The target is a DUF1579 family protein from Archangium.

Target sequence: MDTSRKTALATDSRIDPQAERFMEETVHHAQPCSAHALLASWAGTWKVRTRNWMGSWVESTGTVKMRMTLGGRYLEETYTSTVLGHSFEGRTVYGYDNAQDVFVMMTYGSMGTGLTLREGTLDASGRVITFRNATGGSERVVIRMEGPNALVAEMFDGEPGPDEVRVVEARYTRARSVWGLGT

Starting minibinder: MREFRAEEFLRDIAELLRDKDFSEKDLDRVVFVFLFLLGQGGSATPEERKEIRRRLEELRAEVRRRR

Folding the sequences together gives this model.
């Protein structure tokens, strides 16, 4: 049984190599990386135009506010909208788990009492993240960065391939900046 | 009392579908979107999805009778 530990008193030359590697990995994974900087680039206030398939396309508008928090580690989103006269209030937390090497997306809101956890991967272009439900299923959420002031989120039903159908499209544009106060 | 109610939302969707022709696939797609908006898309079993589809068809029939 190996119970080796780093002591506070001295740097003994007999430090367990496995414990030292674990400590170095832990410290490294605790730091934000380029994936967190990518998420931080989404911070701000957005107007969102959404189309939902409900036998026909139903259009709605909403507001999203995103803020990078906890020392650059989590992007927190608030979402409000109205669909067919019903109020929707949502929350999303985006992150990147360095140890697991995946983006995370956790959503909850006024429509239920549960949480939906998704894990995501960035494509080779560096502009598209595909999220899938962590508990399984065929749904996926694709978020595409179309420049510093535009995001598109799409929801697909079905497995990738010819039977896959886009059923939700949300287009984000940055809200107009407040200006003219100091001119 | 809270203003969002899932059954009332489903009824309003049924109103939207009142006079449309649609396939079983189209109805399944509507149920998928409904569950997604409720945050339950990945957790519903095939039997649960079938029950929601049956309820949607039932509500649509009620709406059509009330012309």
């Amino acid at each position: 049984m190996d119970t080796s530990r780093k002591t506070a008193l001295a740097t003994d030359s007999r430090i367990d190599p496995q414990a030292e590697r674990f400590m170095e990995e832990t410290v490294h994974h605790a730091q934000p990386c380029s994936a967190h900087a990518l998420l931080a680039s989404w911070a701000g206030t957005w107007k969102v135009r959404t189309r939902n398939w409900m036998g026909s396309w139903v259009e709605s508008t909403g507001t999203v506010k995103m803020r990078m928090t906890l020392g650059g580690r989590y992007l927190e989103e608030t979402y409000t909208s109205t669909v067919l006269g019903h109020s929707f209030e949502g929350r999303t937390v985006y992150g990147y788990d360095n140890a697991q090497d995946v983006f995370v997306m956790m959503t909850y809101g006024s429509m239920g009492t549960g949480l939906t956890l998704r894990e995501g991967t960035l494509d080779a272009s560096g502009r598209v993240i595909t999220f899938r439900n962590a508990t399984g299923g065929s749904e996926r959420v694709v978020i595409r960065m179309e420049g510093p002031n535009a995001l598109v989120a799409e929801m697909f039903d079905g497995e990738p391939g010819p039977d896959e159908v886009r059923v939700v499209e949300a287009r984000y544009t940055r809200a107009r900046s407040v200006w003219g106060l100091g001119t | 009392m809270r203003e969002f109610r899932a059954e009332e939302f489903l009824r309003d969707i049924a109103e939207l579908l009142r006079d449309k022709d649609f396939s079983e696939k189209d109805l399944d797609r509507v149920v998928f979107v409904f569950l997604f908006l409720l945050g339950q898309g990945g957790s519903a079993t095939p039997e649960e999805r079938k029950e929601i589809r049956r309820r949607l068809e039932e509500l649509r029939a009620e709406v059509r009778r009330r012309r």

All structures and binding outcomes here were computed; none were measured.

## Trial 1: F4Y, F9M

With F4Y and F9M, predicted binding fell below that of the starting design, our initial reference. On the binder, loop residue F4 had lain against target H86, F88 and M111, and the tyrosine kept only M111. In helix 1, methionine kept F9's contacts with target H86 and F88 but lost M54, V83 and L84. Poorer coverage of this largely hydrophobic patch probably explained the drop.

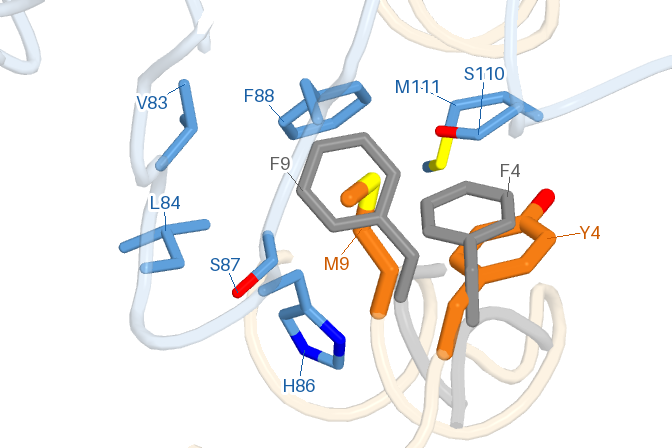
F9M and F4Y (old side chains gray, new orange), with target residues in blue, including V83, L84, H86, F88 and M111. Throughout, dashed lines are the polar contacts of just the one model drawn; some don't hold up in repeat predictions, and the text doesn't count them.

## Trial 2: L16V, L17S, L37F

The L16V, L17S, L37F variant roughly maintained its predicted affinity, so the reference stayed. Shortening the helix 1 leucines removed their contacts around target M54, while position 37 in helix 2 traded target F88 for M111. The binder also docked differently, making individual side chains hard to judge.

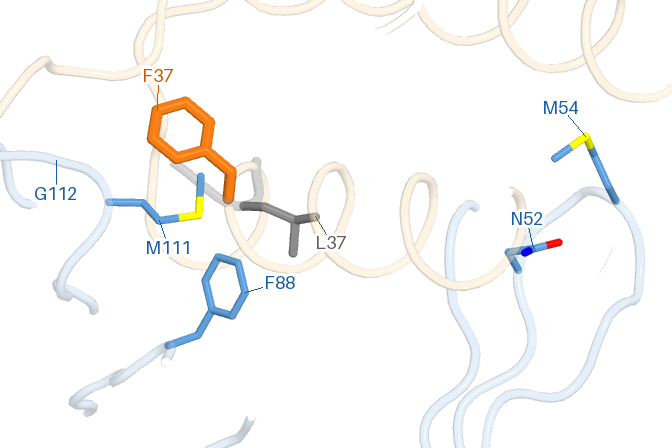
L37F with target N52, M54, F88, M111 and G112.

## Trial 3: E8Q, V30L, F36N

Against E8Q, V30L and F36N, the reference had the predicted advantage. Binder Q8 settled against target H86, and L30 still met M54. In helix 2, however, N36 retained target M155 while losing V168, and a small amide may have been a poor partner for those nonpolar side chains.

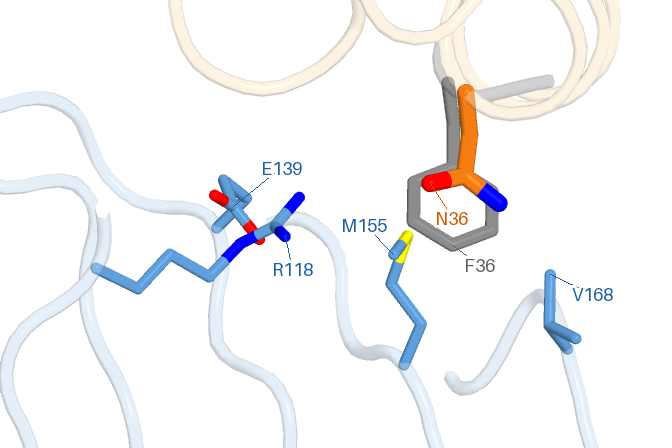
F36N with target R118, E139, M155 and V168.

## Trial 4: R29T, L38F

R29T with L38F, both in helix 2, brought a loss in computed affinity. The arginine had stretched across target strand residues V165 and V167, whereas threonine met W53 instead. Binder F38 made fuller contact with target M111, apparently too little to replace the arginine's long aliphatic stem.

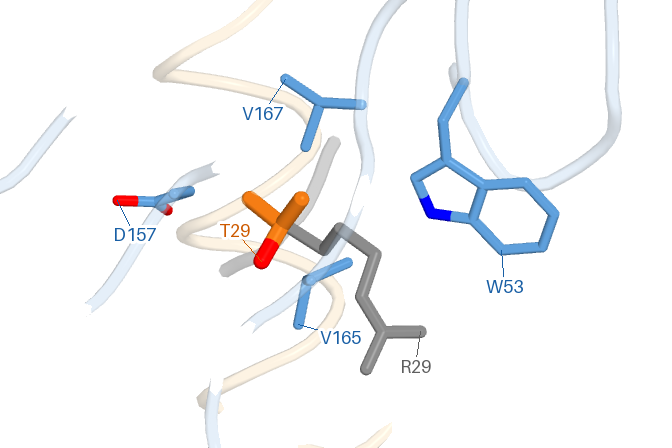
R29T with target W53, D157, V165 and V167.

## Trial 5: D26E, L37F, G42S

For D26E, L37F and G42S, the prediction was better binding, and this became the reference. Where L37 had rested on target F88, the larger ring also reached N52, M54, V83 and M111, plausibly filling a hydrophobic hollow. Loop residue S42 hydrogen-bonded to target N133, while E26, like the aspartate, only grazed W53. Binder R49 also gained a salt bridge to target D157, so the credit could not be assigned to one contact.

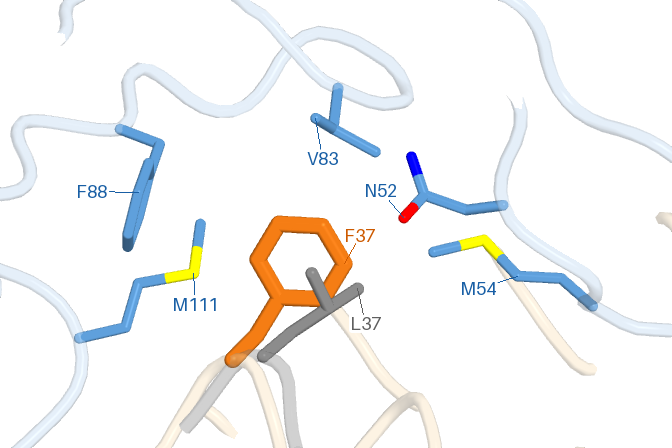
L37F with target N52, M54, V83, F88 and M111.

## Trial 6: L16V, L17S, V30T

Next came L16V, L17S and V30T, which hurt modelled binding. Binder V16 exchanged target M54 for V58, S17 stayed against G55, and T30 hydrogen-bonded to W53 and the G55 backbone. The bridge from binder R49 to target D157 disappeared, but the local contacts offered no clear explanation.

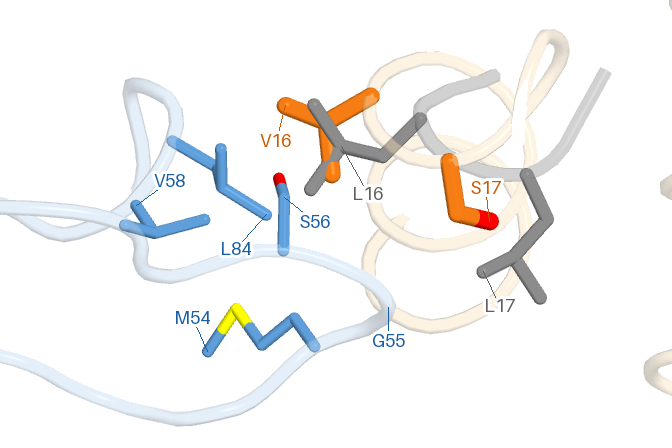
L16V and L17S with target M54, G55, S56, V58 and L84.

## Trial 7: D12E, E26A, L38I

After D12E, E26A and L38I, predicted binding moved downward. In helix 1, D12 had touched target L84 and hydrogen-bonded to H86; the longer glutamate held neither. The binder shifted, with A26 near target L84 and I38 against M155. The aspartate's shorter reach may have helped set the original orientation.

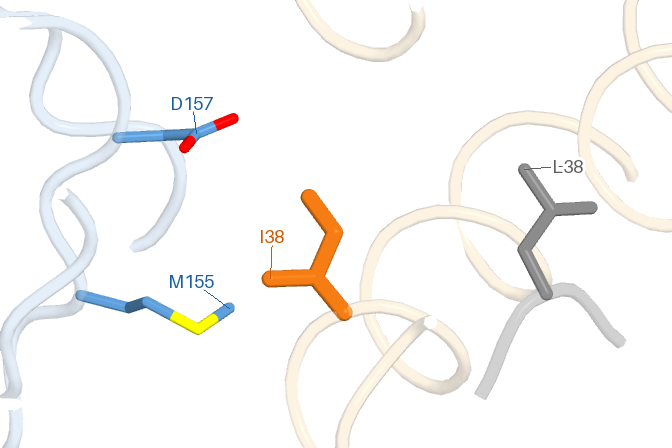
L38I with target M155 and D157, the old binder superimposed on the new pose.

## Trial 8: L17S, K20A, F22L

The L17S, K20A, F22L variant's predicted affinity increased, making it the reference. In the loop between binder helices 1 and 2, L22 added target W53 to the G55 contact that phenylalanine had made. S17 and A20 remained near target G55, and binder E26 now lay against W53 and formed a backbone hydrogen bond with it. Smaller side chains may have let this corner sit closer.

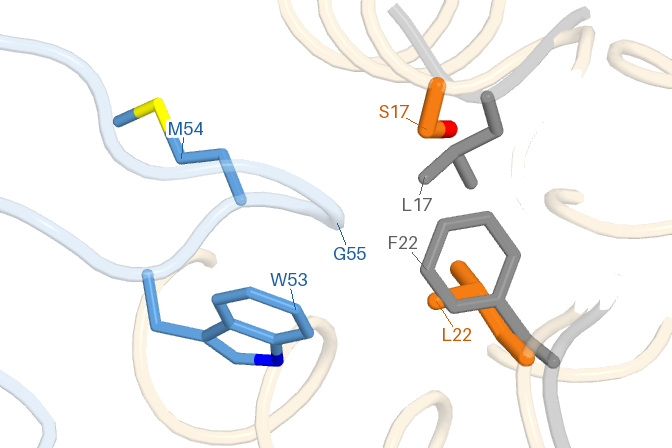
F22L and L17S with target W53, M54 and G55.

## Trial 9: E8D, L16V

E8D with L16V, both in helix 1, won the computed comparison and became the reference. Position 8 still only brushed target H86. Binder V16 gave up target M54, kept V58, and gained L84 and a backbone hydrogen bond to S56. A compact branched residue seemed to suit this spot, although L16V had been in earlier variants that brought no gain, so context probably mattered.

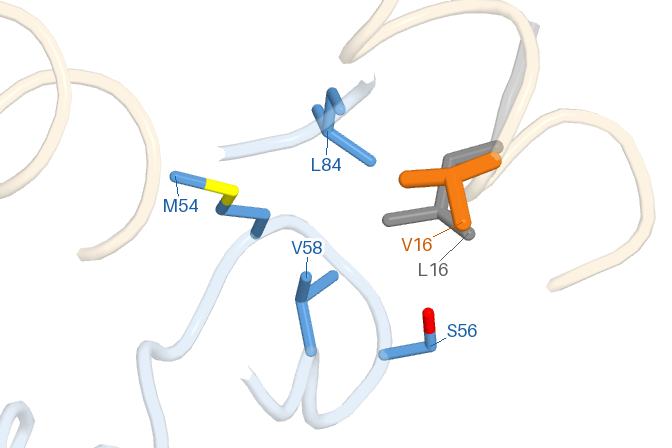
L16V with target M54, S56, V58 and L84.

## Trial 10: V33P, F36L

V33P and F36L produced a large loss in predicted affinity. V33 had nestled among target W53, M54 and V167, and proline kept only V167, while L36 still met M155. Binder E26 and R29 also lost packing. Proline lacks the amide hydrogen a helix needs, so distortion of helix 2 was a likely cause.

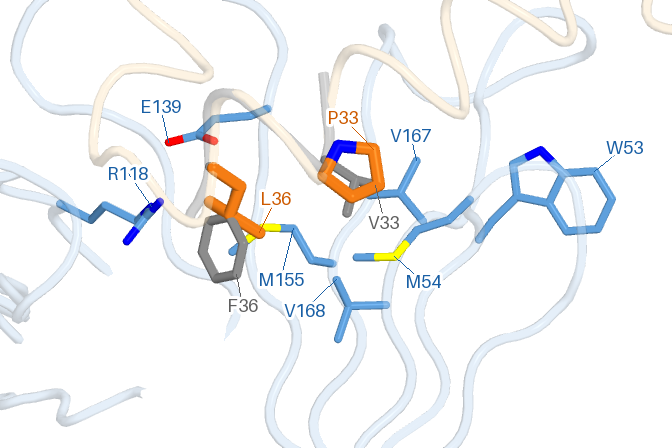
V33P and F36L with target W53, M54, M155 and V167.

## Trial 11: V16A, S17L, K25G

The verdict on V16A, S17L and K25G was far worse predicted binding. Alanine lost the hydrogen bond to target S56 and the V58 contact, and scarcely reached L84, suggesting it was too small. L17 remained against target G55. G25 lost a glancing contact with target D163 and may also have loosened helix 2.

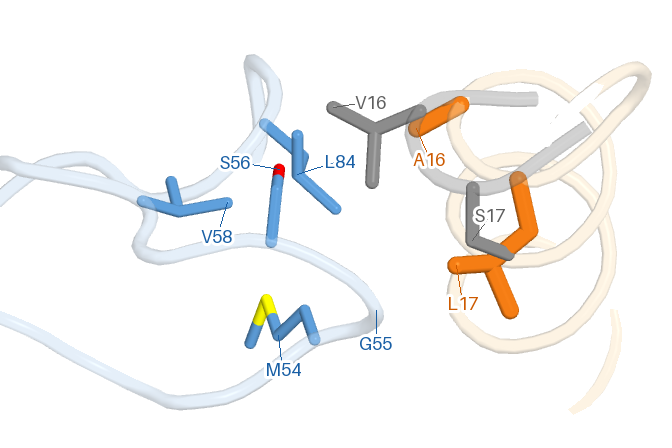
V16A and S17L with target M54, G55, S56, V58 and L84.

## Trial 12: V30T, F36M, R54A

Together, V30T, F36M and R54A helped modelled binding and were carried into the reference. Threonine, similar in shape to valine, kept target M54 while hydrogen-bonding to W53 and the G55 backbone. M36 preserved the contact with target M155, and binder position 54, in helix 3, had no stable contact before or after. The same T30 bonds had accompanied a loss in trial 6, so they did not guarantee a gain.

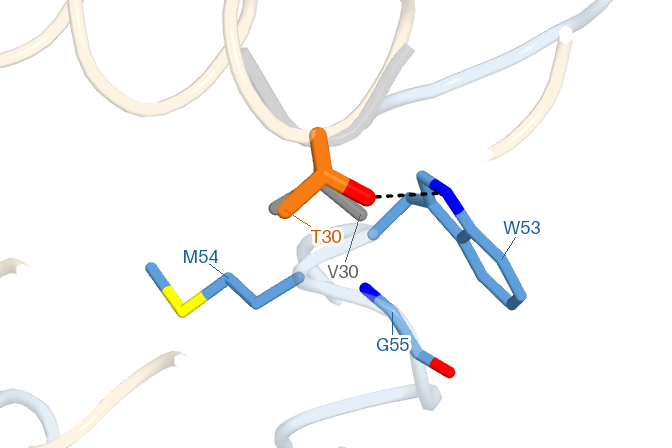
V30T with target W53, M54 and G55.

## Trial 13: D8E, L22Q, F32R

D8E, L22Q and F32R lowered predicted binding relative to the reference. In helix 2, F32 had covered target E139, M155, D157 and V167. Arginine formed salt bridges with the acids but abandoned the nonpolar residues, and Q22 let go of target W53 and G55. Position 8 stayed peripheral. The charge pairing apparently did not repay the lost packing.

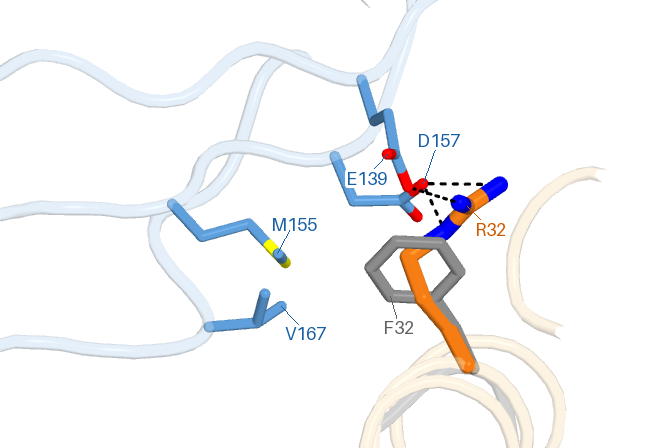
F32R with target E139, M155, D157 and V167.

## Trial 14: D8W, F32L, F37M

The D8W, F32L, F37M variant's computed affinity decreased. L32 retained only target D157, M37 kept only M54 and F88, and even tryptophan at position 8 hardly reached H86. Aliphatic side chains seemed unable to cover the surfaces spanned by the helix 2 rings.

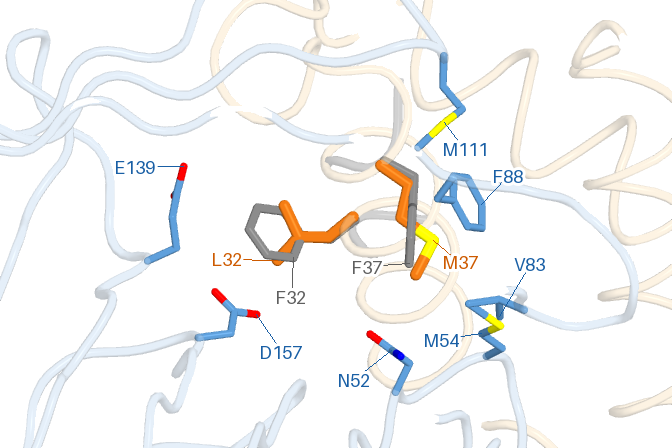
F37M and F32L with target M54, V83, F88, M111, E139 and D157.

## Trial 15: F4I, R29Y, L38A

Against F4I, R29Y and L38A, the prediction favored the reference by a wide margin. F4 had rested on target M111, R29 had crossed V165 and V167, and L38 had skimmed the M111 loop. The variant could not be placed reliably, so its contacts could not explain the loss.

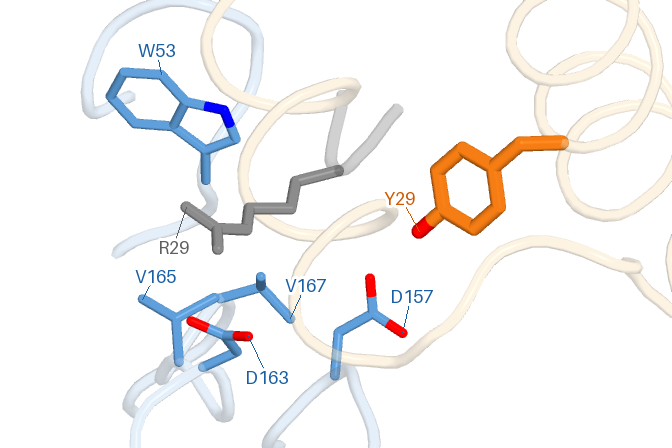
R29Y with target W53, D157, D163, V165 and V167, the variant superimposed on the reference pose.

## Trial 16: L22S, F32Y

L22S with F32Y gave a steep loss in predicted affinity. Serine lost target W53 and G55, and the binder docked differently, with Y32 against target V58, V83 and F88 and hydrogen-bonded to Y79 and S81. Losing the loop anchor, adding the ring hydroxyl, or both could have driven the move.

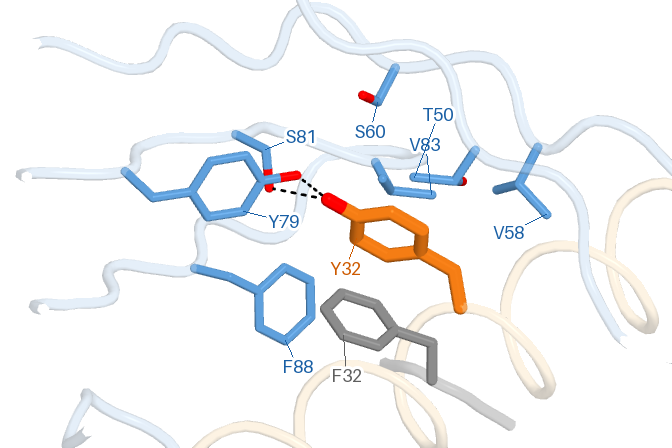
F32Y with target V58, Y79, S81, V83 and F88, the old binder superimposed on the new pose.

## The final design

The best design came from trial 12, with a confidently modelled interface and far better predicted binding than the start. It carried E8D, L16V, L17S, K20A, F22L, D26E, V30T, F36M, L37F, G42S and R54A.

Final sequence: MREFRAEDFLRDIAEVSRDADLSEKELDRTVFVFLMFLGQGSSATPEERKEIRARLEELRAEVRRRR

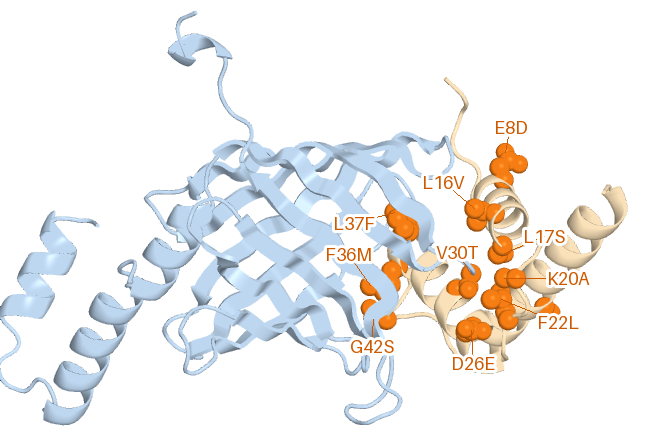
The final complex, with the target pale blue, the binder pale orange and side chains that differ from the start as orange spheres.

Because mutations always came in groups, preferences at single positions remain inferences. The predictions favored an aromatic core: binder F4, F9 and F37 over the target patch around M54, V83, F88 and M111, and F32 across target M155 and V167. Binder V33, a nonpolar residue at 36 and the long R29 completed the packing.

Around target W53 to V58, they favored compact V16 and S17, hydrophobic L22 and hydrogen-bonding T30, in combination with the neighboring mutations. Short polar side chains suited the edges, with binder D12 at target H86 and S42 at target N133.

The predictions argued against proline in helix 2, alanine at 16, polar residues at 22, asparagine at 36, and replacing the core phenylalanines, even in exchange for salt bridges.